# Reading a Helix-and-Loop Site on a Bacterial RidA Protein

An exposed methionine sits on a helix of this target, a greasy spot in largely polar surroundings. The target is a bacterial reactive intermediate/imine deaminase, from a family that clears reactive metabolic by-products.

Target sequence: MKKHLHTKNSPAAIGPYSQAVAIDNLVFLSGQIPLNNKGKMVEGTVEQQTQQIFSNIEAILMEGGGTLNDLVKLTVFLTSLDDFEVINKTMMSRLTRPYPARSCVEVSALPKGSTIEVEAIARIDSHTKLSN

The binder is a 93-residue minibinder.

Starting binder sequence: GLEELREALEIVERLEAESGETNDSGNGEQNYFASRKYLEAFIKAAEKIPDPEERRRRQLALAESAAQRAKGDPPNNTLKVVAGMLFRYVASQ

The methionine is the target's Met62. Its helix also offers Gln48, Gln52, Ser55, Glu58 and Ala59. Around it lie a loop with Asn36 and Asn37, a glycine turn at Gly65 and Gly66, Arg94, and a tail running from His127 to Ser131. Every structure and outcome below is computed, a model's opinion of the interface and not a laboratory measurement.

## Binder helix 2 and the loop before it

The first round combined F33Y, E40R and K48R, all on binder helix 2. In the parent sequence, Phe33 packed against the target's Asn9 and Asn37, Glu40 hydrogen-bonded to Asn9, and Lys48 lay at the fringe of Thr128, Leu130 and Asn132. The triple mutant is expected to be a far weaker binder, and the model could not place it reliably. E40R swapped an acid for a base beside Asn9, which may have cost that hydrogen bond. The parent stayed as it was.

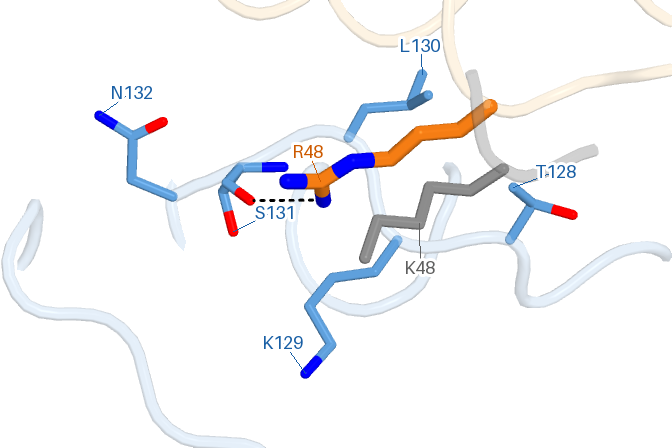
Close-up of K48R with target residues Thr128 to Asn132; the old side chain is gray, the new one orange and the target blue. Dashes in these pictures mark polar contacts in a single prediction; some don't hold up in repeat predictions, and the text doesn't count them.

The next round paired S25A, in the loop, with E54D, on helix 3. Ser25 packed on the target's Gln48 and Gln52, while Glu54 only skimmed Ser126, His127 and Thr128. The pair ranks lower than the parent, which was kept. Asp54 gained a hydrogen bond to His127, and the binder's Arg58 gained contacts too. But Ala25 made only slight contact, Asn23 lost its hydrogen bond to Asn36, and Ala41 and Ile49 lost packing. Those losses may have outweighed the gains.

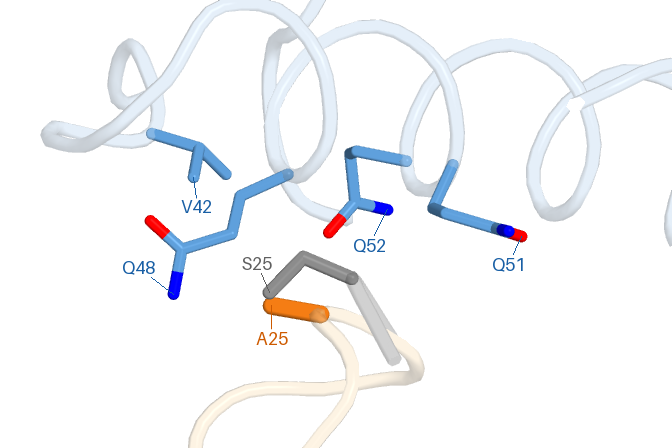
Close-up of S25A with target residues Val42, Gln48, Gln51 and Gln52.

Round three brought G26A, K37M and Q59L. Gly26 grazed the target's Gln51, and Gln59 touched nothing on the target. Lys37 was busier: it formed a salt bridge with Glu58, hydrogen-bonded to the backbone of Ser55, and packed on Ala59 and Met62. Together the three mutations are predicted to strengthen binding, and they became the new parent sequence. Met37 gave up the polar contacts but packed on Asn9, Glu58, Ala59 and Met62. A nonpolar side chain probably suits Met62 and Ala59, though the round cannot isolate its effect. Asn23 also shifted, now hydrogen-bonding to the backbone of Asn37.

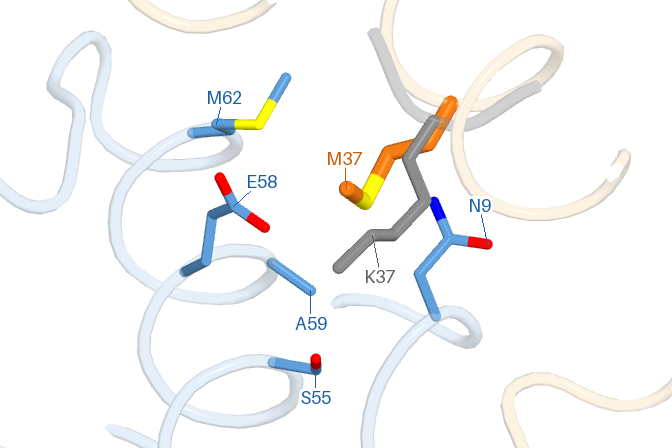
Close-up of K37M with target residues Asn9, Ser55, Glu58, Ala59 and Met62.

## Around the edges of the helices

K44D and S65H came next. Lys44 sat at the margin near the target's Glu63, and Ser65 packed on Thr67. This pair is predicted to destabilize the complex severely, with no dependable placement of the binder, so it was dropped. Asp44 would bring a negative charge towards Glu63, and that repulsion may have contributed.

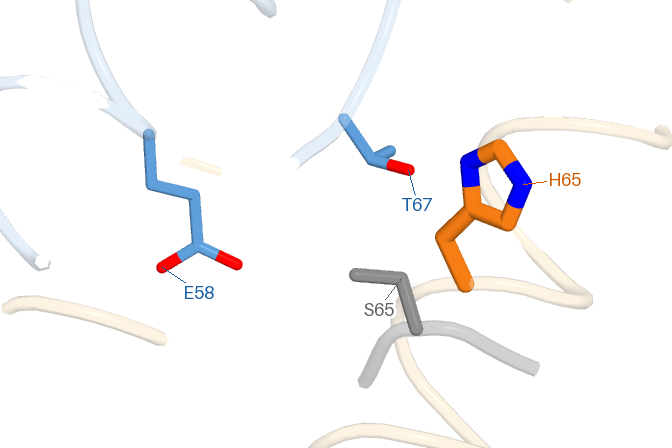
Close-up of S65H with target residues Glu58 and Thr67.

The following round tried I11E, S25A and D73L. Neither Ile11 nor Asp73 touched the target. Ser25 now hydrogen-bonded to the backbone of Gln48, and its own backbone bonded to Gln52. The trio is expected to reduce affinity drastically, and its pose was unreliable; the parent stood. The target contacts do not explain so large a drop.

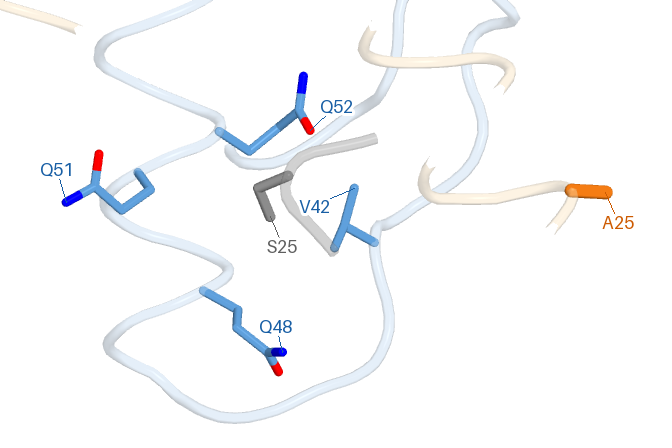
Close-up of S25A, laid onto the earlier design's pose, with target residues Val42, Gln48, Gln51 and Gln52.

S25A then appeared with R36Q and L62I. Arg36 hydrogen-bonded to the target's Asn9, and Leu62, on helix 3, brushed Met62 and Thr67. This version ranks far lower, again without a trustworthy pose, and was set aside. Glutamine is shorter than arginine and may not have reached Asn9 as well, but the three mutations cannot be told apart.

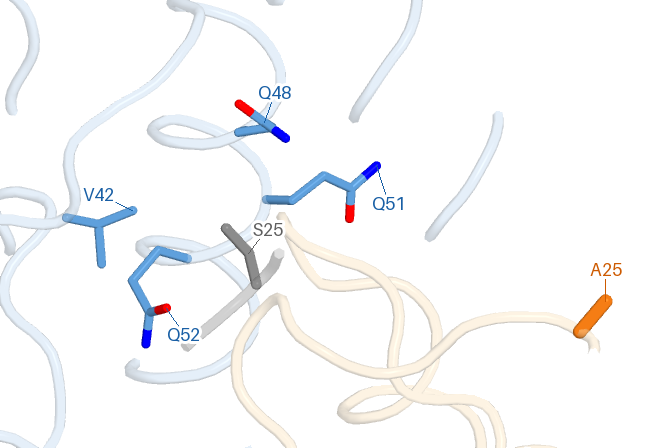
Close-up of S25A, laid onto the earlier design's pose, with target residues Val42, Gln48, Gln51 and Gln52.

## The glycine turn and the two arginines

The next combination was N23Q, Y38H and R58W. Asn23 was a hub, its side chain hydrogen-bonding to Gln52, Asn56 and the backbones of Asn9 and Asn37. Tyr38 hydrogen-bonded to Glu58 and packed on Met62. Arg58 hydrogen-bonded to the backbones of Met62, Gly65 and Gly66. The change is predicted to weaken binding greatly, and the model lost its grip on the pose, so the parent remained. Tryptophan has far less hydrogen-bonding capacity than arginine, which may have left the glycine turn poorly served.

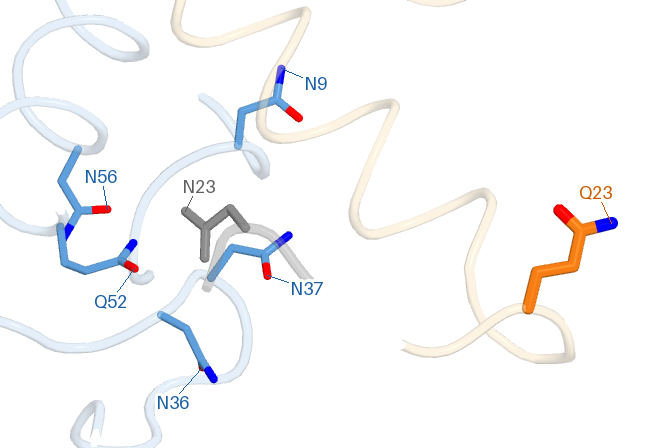
Close-up of N23Q, laid onto the earlier design's pose, with target residues Asn9, Asn36, Asn37, Gln52 and Asn56.

R36W, A61R and L62E followed. Arg36 still held its hydrogen bond to Asn9, while Ala61 lay close to Thr67 and Leu62 close to both Met62 and Thr67, all lightly. The result is expected to be a much weaker binder, with no clear docking, and was not carried forward. Glu62 would set a charge near the nonpolar Met62, a plausible part of the trouble.

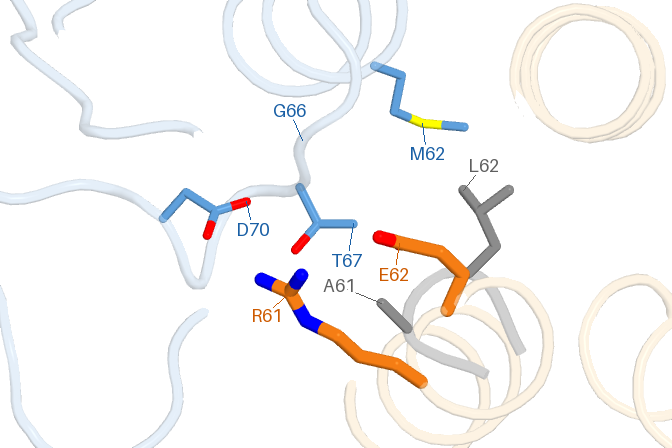
Close-up of L62E and A61R, laid onto the earlier design's pose, with target residues Met62, Gly66, Thr67 and Asp70.

Then came R58S, Q68T and R69D on helix 3. Arg58 served the glycine turn as before, and Gln68 skirted the stretch from Ser93 to Thr96. Arg69 hydrogen-bonded to Ser55, formed a salt bridge with Glu58, and packed on Arg94 despite their like charges. The trio is predicted to destabilize the complex badly, leaving its pose unresolved, and the parent was retained. Asp69 would face Glu58 with a matching negative charge, which may have hurt.

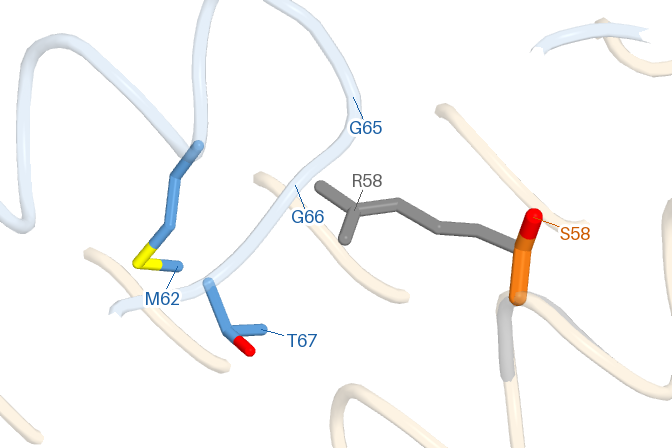
Close-up of R58S, laid onto the earlier design's pose, with target residues Met62, Gly65, Gly66 and Thr67.

Another round joined M37F, E40I and R69W. Met37 packed along Glu58, Ala59 and Met62, Glu40 barely met Asn9, and Arg69 kept the contacts just described. This mutant ranks far below the parent, which was kept, and no firm pose emerged. Trp69 could not form a salt bridge with Glu58, one likely cost among several possible ones.

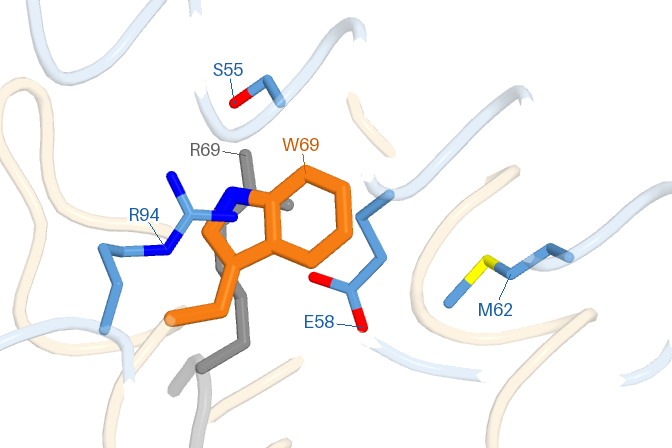
Close-up of R69W with target residues Ser55, Glu58, Met62 and Arg94.

F33L, R58K and L62E were tested next, touching Phe33's packing on Asn9 and Asn37, Arg58's bonds to the glycine turn, and Leu62's light contact with Met62. The set is expected to reduce affinity sharply, and the binder could not be positioned with assurance; it was discarded. Lysine keeps arginine's positive charge but has fewer hydrogen-bonding groups, so charge alone may not satisfy the turn.

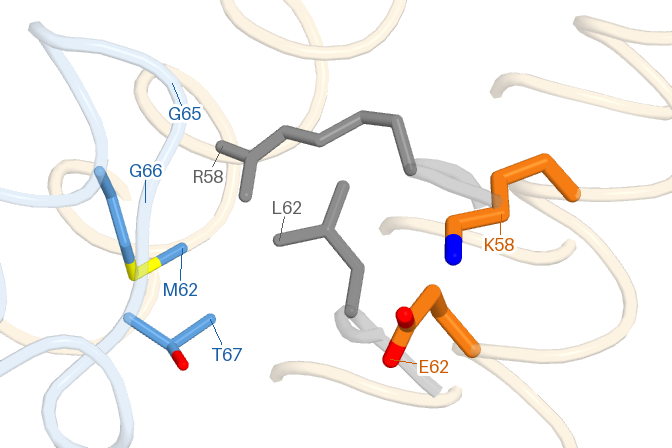
Close-up of R58K and L62E, laid onto the earlier design's pose, with target residues Met62, Gly65, Gly66 and Thr67.

The next trio was Y38V, R58A and R69K, which altered Tyr38's hydrogen bond to Glu58 and the contacts of both arginines. It too is predicted to weaken binding heavily, with an uncertain pose, and the parent held. Valine and alanine have no hydrogen-bonding side chains, so Glu58 and the turn probably both lost partners.

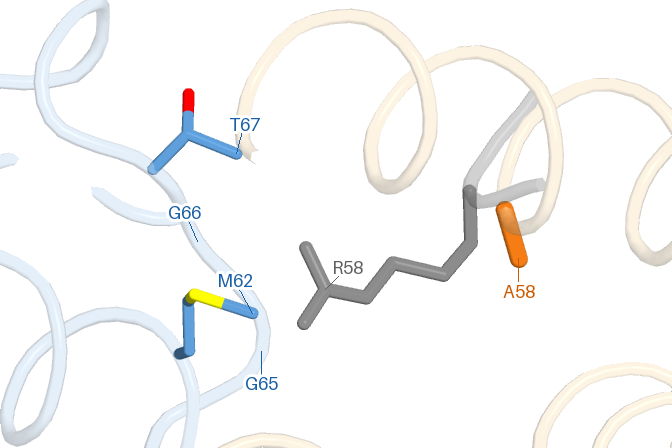
Close-up of R58A, laid onto the earlier design's pose, with target residues Met62, Gly65, Gly66 and Thr67.

## The histidine edge and the glutamine pair

Attention moved to E54A and L86M. Glu54 only skimmed Ser126, His127 and Thr128, and Leu86, on helix 4, made no target contact. The pair is expected to enhance affinity and became the new parent sequence. Ala54 still just grazed His127, so the contacts offer little explanation.

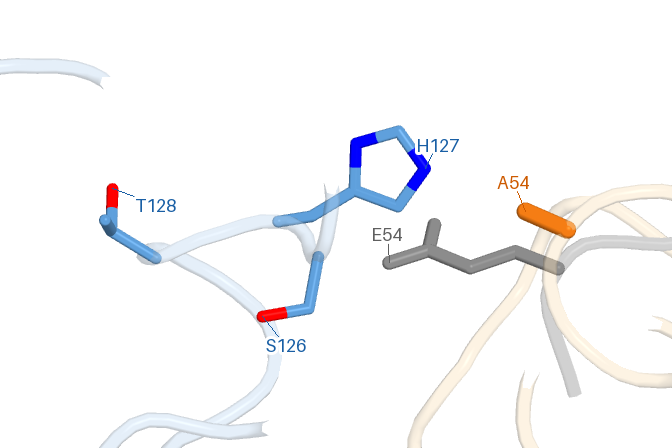
Close-up of E54A with target residues Ser126, His127 and Thr128.

S25A returned, now with D73L and G84P. Ser25 hydrogen-bonded to the backbone of Gln48, and its own backbone bonded to Gln52; Asp73 and Gly84 were away from the target. The trio is predicted to stabilize the complex further, and it was carried forward. Ala25 kept the backbone bond to Gln52 and packed on that residue, so the serine hydroxyl appears dispensable here. Lys44 now packed on Leu130, Ile49 on Thr128 and Ala54 on His127, while Arg69 lost its bonds to Ser55 and Glu58.

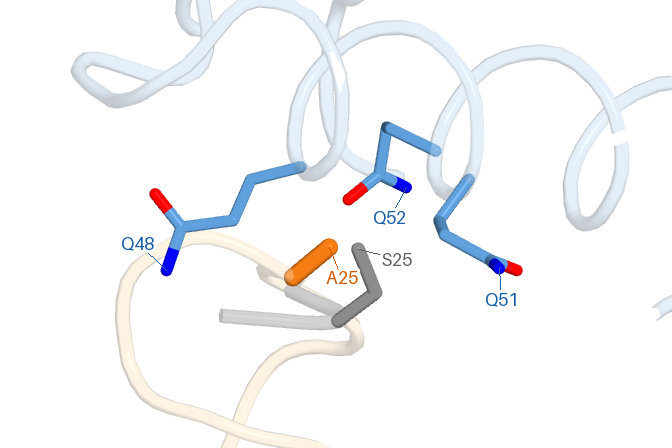
Close-up of S25A with target residues Gln48, Gln51 and Gln52.

## The aromatic pair and the far ends

F33W, Y38W and Q68M were then combined. Phe33 packed on Asn9, Tyr38 on Glu58 and Met62 with a hydrogen bond to Glu58, and Gln68 hydrogen-bonded to the backbone of Ser93. The mutant ranks about level with the parent, which was kept. Trp33 and Trp38 preserved the packing but not Tyr38's hydrogen bond. Met68 lost its bond to Ser93 and packed on Arg94 and Thr96. Added nonpolar surface may have roughly offset the lost polar contacts.

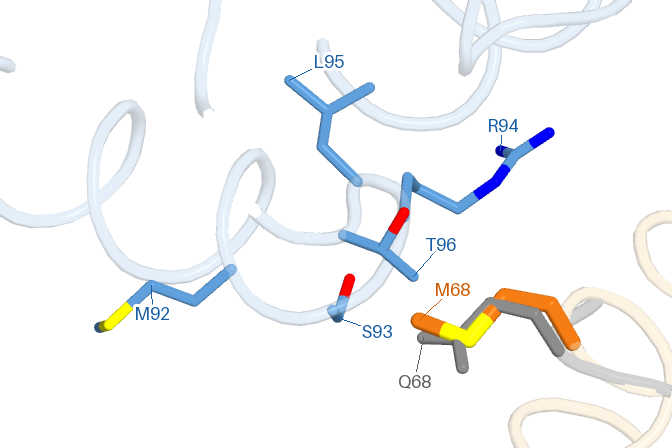
Close-up of Q68M with target residues Met92, Ser93, Arg94, Leu95 and Thr96.

D24E, A54R and R57I came after that. Asp24 hydrogen-bonded to Asn36, Ala54 packed on His127, and Arg57 lay near His127. This version is expected to be a weaker binder and was not adopted. Glu24 kept its bond and added packing on Val42, and Arg54 still met His127. However, Ile57 lost touch with the target, and Ala25, Ile49 and Arg58 each lost packing. Arg54 could also place a bulky charge where a small residue had fitted.

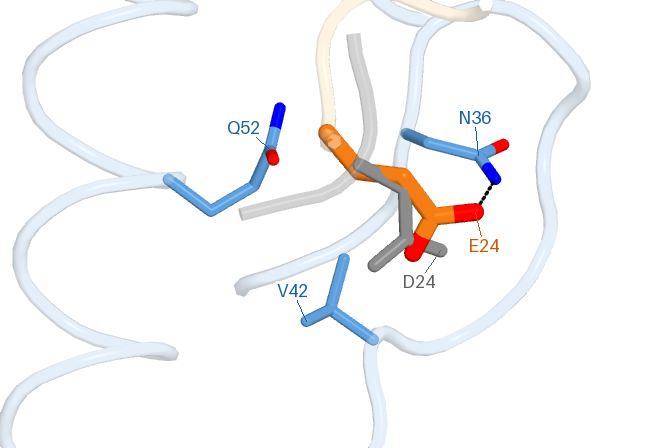
Close-up of D24E with target residues Asn36, Val42 and Gln52.

The best design overall was the parent sequence of that last comparison, carrying G26A, K37M, Q59L, E54A, L86M, S25A, D73L and G84P. It is predicted to bind far more strongly than the starting design.

Best binder sequence: GLEELREALEIVERLEAESGETNDAANGEQNYFASRMYLEAFIKAAEKIPDPEARRRRLLALAESAAQRAKGLPPNNTLKVVAPMMFRYVASQ

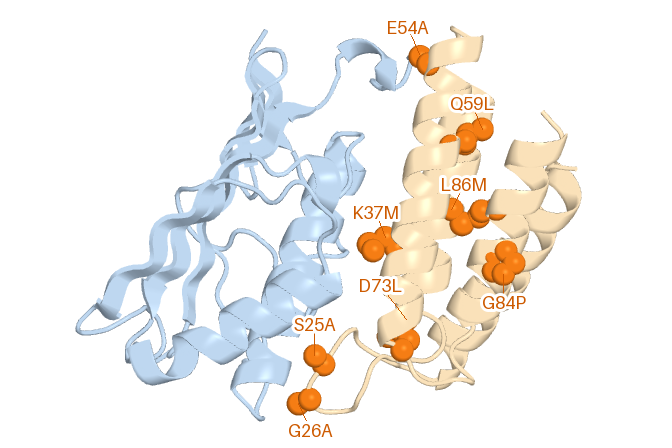
The whole final complex, with the target pale blue, the binder pale orange, and the side chains that differ from the start as orange spheres.

## What this target wants from a binder

The predictions favor a nonpolar residue at binder position 37, where methionine lies along Ala59 and Met62, and a large aromatic at 38. Tyrosine also bonds to Glu58, yet tryptophan held level in company, whereas the rounds with histidine or valine failed. At 33, phenylalanine or tryptophan looks suitable beside Asn9.

Arginine at 58 seems the best match for the glycine turn: every round that replaced it collapsed, though never on its own. The same holds for Arg36, which bonds to Asn9. Arg69 also looks worth keeping, with less certainty about why, since the best design lost its bonds to Ser55 and Glu58.

In the loop, Asn23 and Asp24 supply polar contacts to Asn37, Gln52 and Asn36, and a small alanine is tolerated at 25 in the right background. Position 54 appears to prefer alanine near His127. Gln68 can bond to Ser93, but methionine may serve as well.

The predictions warn against acidic residues facing Glu58 or Glu63, and against a charge at 62 near Met62. Because mutations were always grouped, these remain leanings to test one at a time.